Designing a minibinder for an anti-sigma-factor antagonist

The target is an anti-sigma-factor antagonist from Anaeromyxobacter.

Target sequence: MLHLRLEHRNGALVVTPLAARLDAESAVELRTLIAGQAVGRRRVVVSLEHVATMDGSALAALISILKSMDPGAELRLARASPSVRALLARTRLDALFPTFDDEAAALGG

Starting binder: EEEEEEEEEERRRRLKRRFIDAMERFMQVEGARELSDDDIEAFYDWFERELEEAEDDEEEFEEAFERFLERARRRRRRR

Backbone model:
Amino acid sequence: MLHLRLEHRNGALVVTPLAARLDAESAVELRTLIAGQAVGRRRVVVSLEHVATMDGSALAALISILKSMDPGAELRLARASPSVRALLARTRLDALFPTFDDEAAALGG
Amino acid sequence: EEEEEEEEEERRRRLKRRFIDAMERFMQVEGARELSDDDIEAFYDWFERELEEAEDDEEEFEEAFERFLERARRRRRRR
Repeated sequence: MLHLRLEHRNGALVVTPLAARLDAESAVELRTLIAGQAVGRRRVVVSLEHVATMDGSALAALISILKSMDPGAELRLARASPSVRALLARTRLDALFPTFDDEAAALGG
Repeated sequence: EEEEEEEEEERRRRLKRRFIDAMERFMQVEGARELSDDDIEAFYDWFERELEEAEDDEEEFEEAFERFLERARRRRRRR
């Protein structure tokens, strides 16, 4: 079971998965737990502070969450590990998910 | 002119939605295992070519994408 921390900051939802690895099983849980919370939000920040690795299933979940949000809404990432940053760059999904060093930076702008 | 700008913007949003949907489905097929640079490049090469060919025909785009995914699944079985 995937545990999440949810908080509201500056009118945005900040979601922090508490797993070290986001894979196919946790990706389904992540999508299920977040999608309803993201509805109507202009900005959602997913903090990857605890996440060491992700695979493509986890990326698919992030894409699915973004699809459920209103047009123009953003899903931003914070604290991505070097492994996760490399995956985003290789897949060119860093253009779809703006990535920031920390939550404060992701909430800015 | 305002109607043209709205139509262009709607076209851009439709194309972005297609990309997002195709990428999501590609990741669902390929992503549970390690993604190679070749797999990723193949997706982008396919997407750019077929997106313009299928422009307003959602059914044609879907059929082409199903063929692409089938090829991707065959490549995975060989690895």

Every structure and binding outcome here is predicted by computer rather than measured.

Problem: Is it an upgrade to change binder A to N at position 32 and Y to W at 44? A32 grazes target D55 and S57, while Y44 rests on target R92 and hydrogen-bonds to the T91 backbone.

Solution: No, a predicted downgrade, so the starting design remains the running best. The mutant has no reliable placement on the target, and either edit could be responsible.

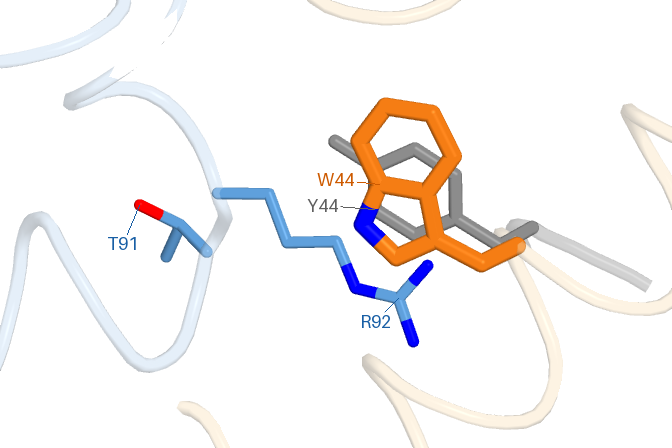
Y to W at 44 near target T91 and R92, with the old side chain gray, the new one orange and the target's residues blue. Each close-up shows one of several predicted models, with close polar atoms joined by dashes; a bond that most other predictions lack is treated as absent in the text.

Problem: How do M to F at 23, Q to E at 28 and I to L at 40 alter recognition? M23 lies against target I63 and L93, Q28 brushes A60, and I40 meets R90 and T91.

Solution: Predicted recognition worsens sharply, leaving no trustworthy complex. A rigid ring may fit poorly where flexible methionine sat, though the other edits could matter as much.

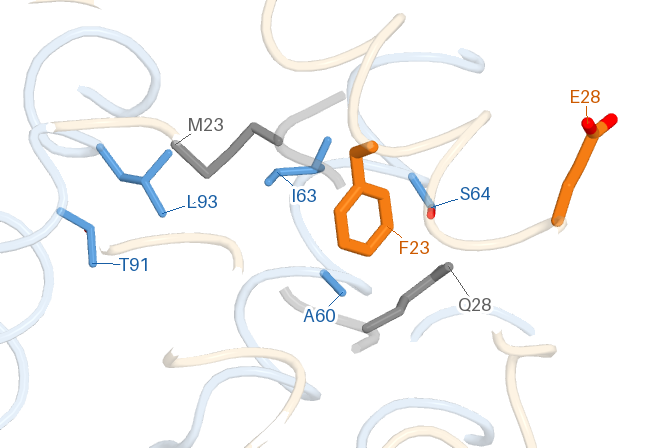
M to F at 23 and Q to E at 28, with target A60, I63, S64, T91 and L93.

Problem: Good or bad for binding: E to P at 24, M to S at 27 and Q to L at 28? E24 touches target I63, hydrogen-bonds to S64 and forms a salt bridge with K67. M27 covers target G56, L59, A60 and T91, and Q28 skims A60.

Solution: Very bad, by prediction, with no settled binding position. Proline probably disrupts the binder's first helix, and serine offers little nonpolar surface to bury.

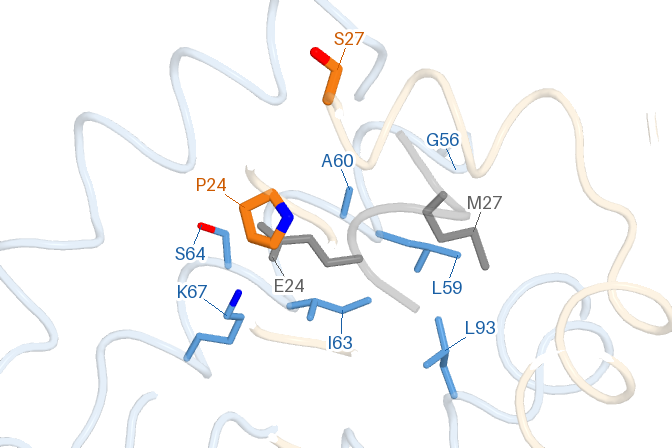
M to S at 27 and E to P at 24, overlaid on the earlier pose near target G56, L59, A60, I63, S64 and K67.

Problem: With I to W at 20, L to D at 35 and I to W at 40, would the complex be more or less stable? I20 contacts target K67 and L96, L35 hydrogen-bonds through its backbone to R90, and I40 leans on R90 and T91.

Solution: Far less stable, the model predicts, and it cannot place the binder with confidence. The tryptophans may be too bulky for sites that held isoleucine.

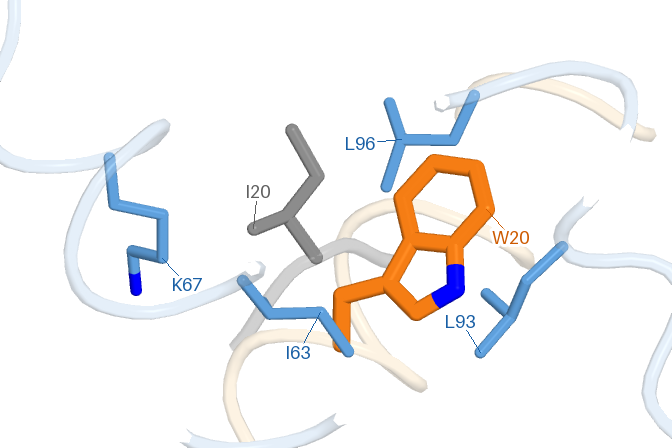
I to W at 20, with target I63, K67, L93 and L96.

Problem: Do G to H at 31, D to Q at 37 and Y to R at 44 make an upgrade? G31, in a loop, shares a backbone hydrogen bond with target G56. D37 pairs with target R90, and Y44 engages T91 and R92.

Solution: No, a steep predicted downgrade, without a dependable pose. The mutant removes a negative charge and adds a positive one beside the target's arginines, which plausibly hurts.

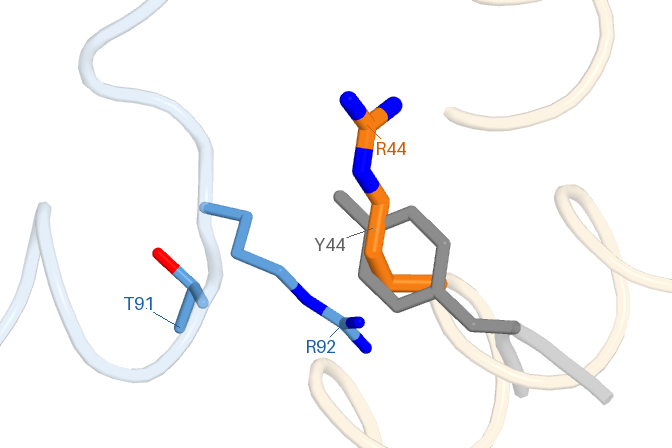
Y to R at 44, with target T91 and R92.

Problem: What happens to recognition with E to R at 24, A to Y at 32 and I to V at 40? E24 engages target I63, S64 and K67, A32 lightly touches D55 and S57, and I40 sits on R90 and T91.

Solution: Recognition is predicted to worsen greatly, and no convincing arrangement emerges. One suspect is the charge reversal, which would turn attraction to target K67 into repulsion.

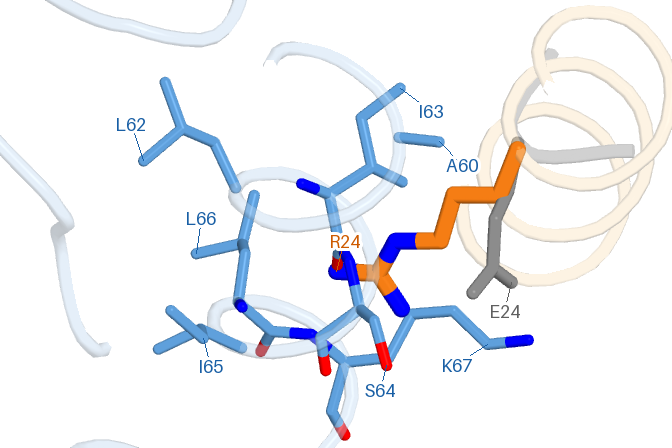
E to R at 24, overlaid on the earlier pose near target A60, I63, S64 and K67.

Problem: Are I to L at 20 and E to L at 30 good or bad for binding? I20 rests against target K67 and L96, while E30 makes no lasting target contact.

Solution: Good, according to the prediction, and both edits enter the running best. L20 keeps those neighbors and also reaches target I63, while L30 stays off the target. Leucine branches farther from the backbone than isoleucine and may fill this patch better, though both edits could also steady the helix.

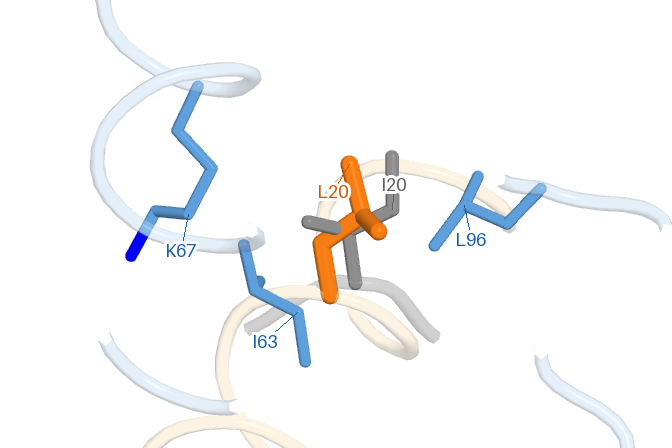
I to L at 20, with target I63, K67 and L96.

Problem: Would K to Q at 16, M to R at 23 and E to R at 24 make the complex more or less stable? K16 grazes target L96, M23 touches I63 and L93, and E24 lies on A60, I63 and S64 while pairing with K67.

Solution: Much less stable in the prediction, which finds no reliable fit. The arginines would bring positive charge to a nonpolar patch and to target K67, both likely to be costly.

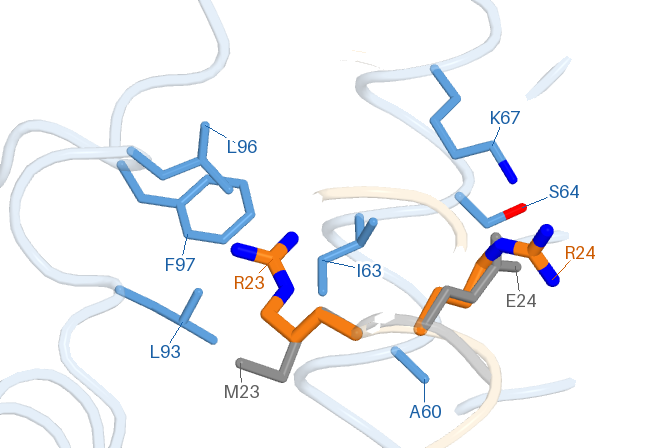
E to R at 24 and M to R at 23, overlaid on the earlier pose near target I63, K67 and L93.

Problem: Is the combination of E to D at 24, G to K at 31 and Y to T at 44 an upgrade? E24 spans target A60, I63, S64 and K67, G31 bonds to G56, and Y44 meets T91 and R92.

Solution: No, a predicted downgrade. The binder shifts: D24 merely touches target K67, K31 loses the backbone bond, and T44 holds T91 but not R92. Binder K16 now engages target L66, A73 and L96, but binder L20, M23 and M27 lose I63, L93 and G56 respectively. Aspartate may be too short to do glutamate's job.

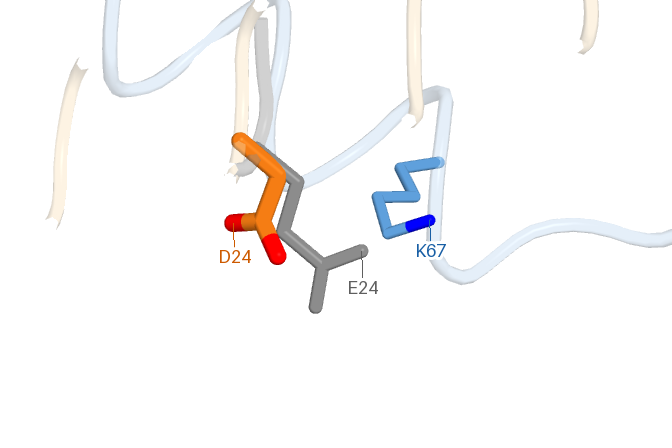
E to D at 24 beside target K67, with the old binder overlaid on the new pose.

Problem: How do D to W at 21 and Y to R at 44 affect recognition? D21 forms a salt bridge with target K67, and Y44 touches R92 and bonds to the T91 backbone.

Solution: Predicted recognition becomes far worse. W21 has no stable partner, and R44 gives up the hydrogen bond while lying against target R92. Losing a salt bridge and bringing like charges together probably both contribute.

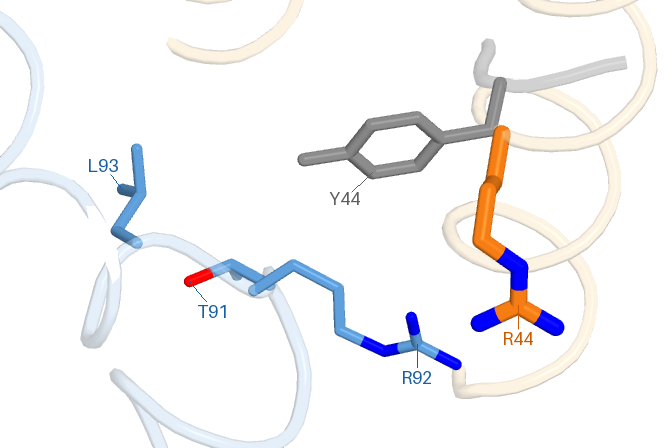
Y to R at 44, with target T91, R92 and L93.

Problem: Good or bad for binding: E to Q at 24, I to L at 40 and Y to W at 44? E24 touches target A60, I63 and S64 and pairs with K67. I40 contacts target R90 and T91, and Y44 engages T91 and R92.

Solution: Very bad, the model says. Q24 hydrogen-bonds to target K67 and the A60 backbone, L40 and W44 keep their predecessors' partners, and binder E48 gains a salt bridge with R92. However, the charge pair at 24 is gone, binder M23 leaves target L93, and binder G31 loses its bond to G56. These losses may outweigh the gains.

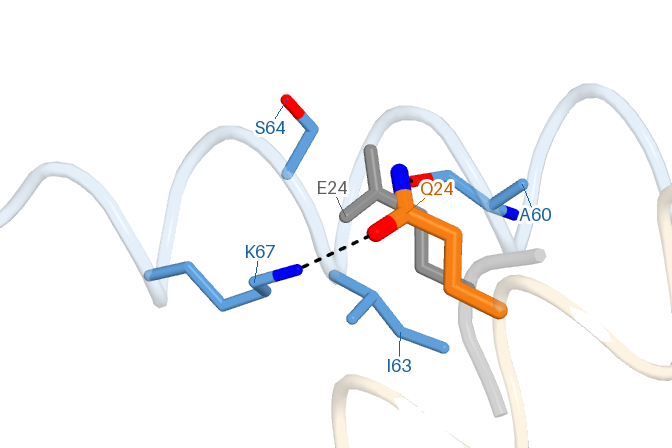
E to Q at 24, with target A60, I63, S64 and K67.

Problem: If L to V at 20, M to I at 27 and G to Y at 31 went in, how would stability change? L20 touches target I63, K67 and L96, M27 covers G56, L59, A60 and T91, and G31 bonds to G56.

Solution: The modelled complex is far less stable. V20 keeps the same partners, but I27 retains only target G56, Y31 has no persistent contact, and binder E24 slips off A60. Isoleucine probably lacks the reach needed at 27, and the loop may depend on glycine's smallness and flexibility.

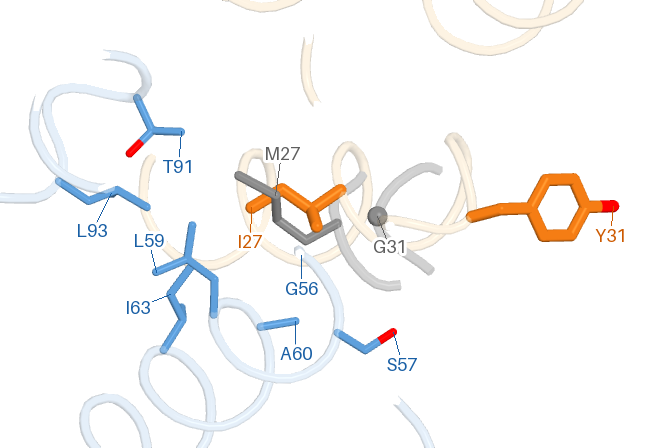
M to I at 27 and G to Y at 31, with target G56, S57, L59, A60 and T91.

Problem: Would L to F at 20 and I to M at 40 be an upgrade? L20 nestles against target I63, K67 and L96, and I40 against R90 and T91.

Solution: No, a large predicted downgrade, with the binder's position left uncertain. As with tryptophan, a ring at 20 may be too large, but both of those mutants also alter position 40.

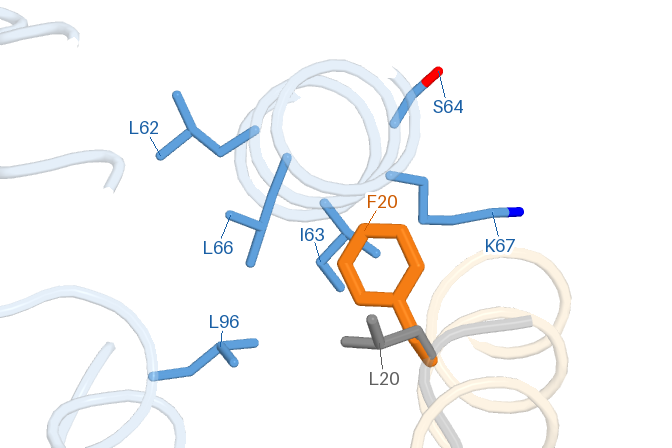
L to F at 20, overlaid on the earlier pose near target I63, K67 and L96.

Problem: How do M to Q at 23, M to F at 27 and L to I at 35 alter recognition? M23 contacts target I63 and L93, M27 covers G56, L59, A60 and T91, and the L35 backbone bonds to R90.

Solution: Predicted recognition improves, and all three edits join the running best. F27 trades target A60 for L93, while Q23 only brushes I63, L93 and L96. I35 keeps the backbone bond and adds target D55, and binder Y44 now also packs against T91. The ring may fill the nonpolar surface around target L59 and L93 as position 23 withdraws, though no edit is tested alone.

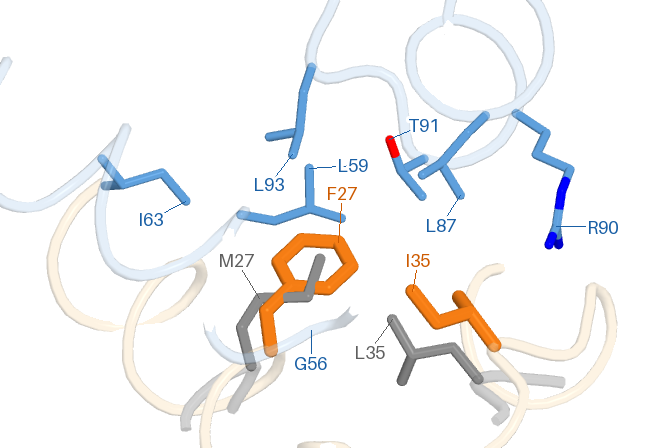
M to F at 27 and L to I at 35, with target G56, L59, R90, T91 and L93.

Problem: Are E to N at 24, A to D at 32 and Y to E at 44 good or bad for binding? E24 engages target A60, I63, S64 and K67, A32 skims D55, and Y44 holds T91 and R92.

Solution: Very bad by prediction, yielding no credible pose. Asparagine cannot form a salt bridge, binder D32 may repel target D55, and glutamate lacks tyrosine's broad packing face.

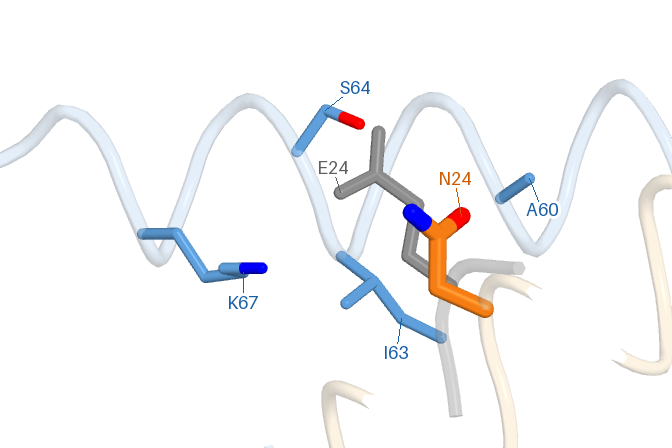
E to N at 24, with target A60, I63, S64 and K67.

Problem: Would Q to A at 28, D to T at 56 and R to V at 76 leave the complex more or less stable? Q28 lightly touches target G56, S57 and A60, whereas binder D56 and R76 have no regular target contact.

Solution: More stable, as modelled, so the running best takes all three. A28 still grazes target G56 and A60, and the other two remain off the interface. Small, helix-friendly alanine may suit this edge, but the contacts do not explain the gain.

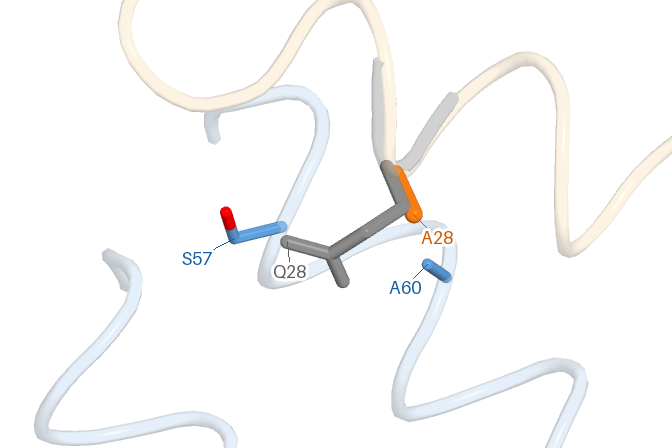
Q to A at 28, with target S57 and A60.

Problem: Do E to P at 2, D to P at 37 and E to D at 41 amount to an upgrade? Of the old residues, only D37 engages the target steadily, through a salt bridge with R90.

Solution: No, more of a predicted sidegrade, and the running best is unchanged. Neither proline holds the target, and binder I35 and I40 also lose R90, with I35 leaving D55 too. Binder D41 forms a salt bridge with target R92, which may compensate.

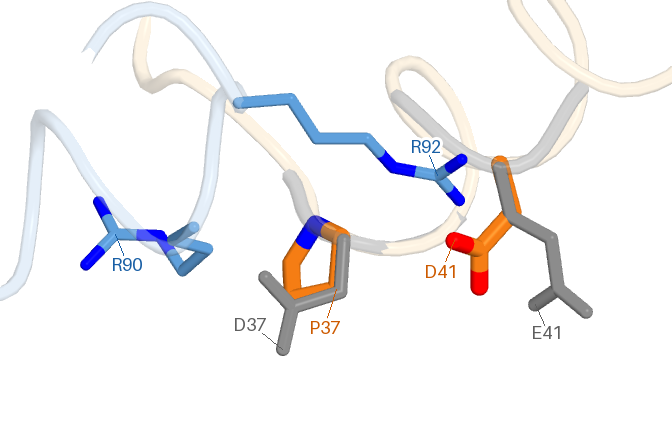
D to P at 37 and E to D at 41, with target R90 and R92.

Problem: What do E to S at 1, L to R at 51 and A to V at 72 do to recognition? None of these binder residues is in steady contact with the target.

Solution: Recognition is predicted to improve, and all three edits are kept. The new residues also stay off the target, so the contacts offer no explanation; an effect on the binder's own fold is possible.

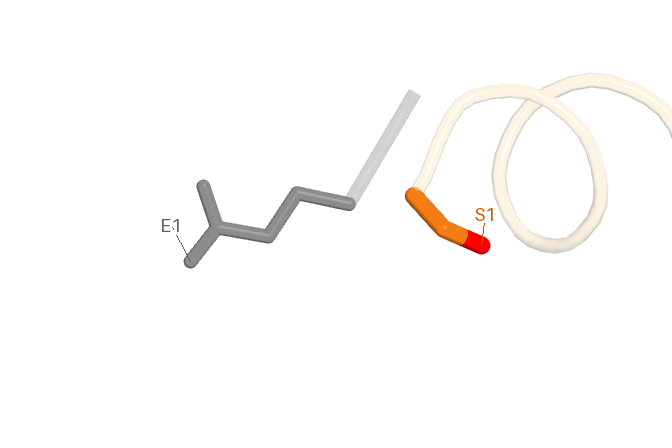
E to S at 1, with no target residue close enough to draw.

That mutant is the overall best, predicted to bind far better than the starting design and with a confidently modelled interface.

Final binder: SEEEEEEEEERRRRLKRRFLDAQERFFAVLGAREISDDDIEAFYDWFEREREEAETDEEEFEEAFERFLERVRRRVRRR

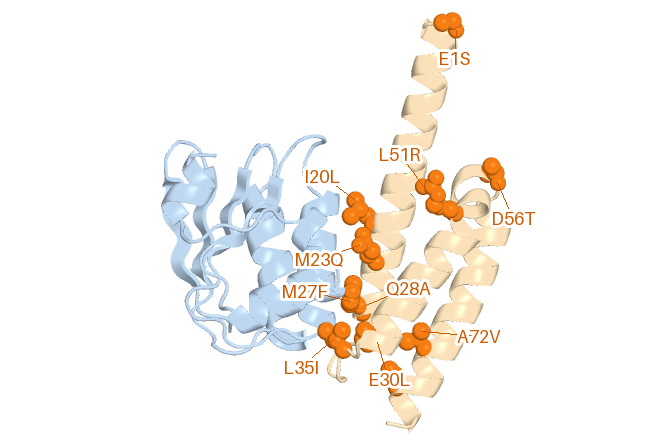
The final complex, with the target pale blue, the binder pale orange and side chains that differ from the start as orange spheres.

What does this target want? The predictions favor nonpolar packing flanked by acidic residues. On the binder's first helix, that means leucine at 20 against target I63, K67 and L96, and phenylalanine at 27 against G56, L59, T91 and L93. Binder D21 and E24 pair with target K67, and E24 also hydrogen-bonds to S64.

In the loop, they favor glycine at 31 and isoleucine at 35, whose backbones bond to target G56 and R90 respectively. On the second helix, they favor isoleucine at 40 against target R90 and T91, tyrosine at 44 against T91 and R92, and an acid near those arginines, supplied here by D37.

The predictions disfavor rings at 20, serine or isoleucine at 27, and positive charge facing target K67 or R92. Every mutant that replaces binder E24, G31, I40 or Y44 is predicted to bind worse. Because the edits always come in groups, these preferences for individual positions remain inferences.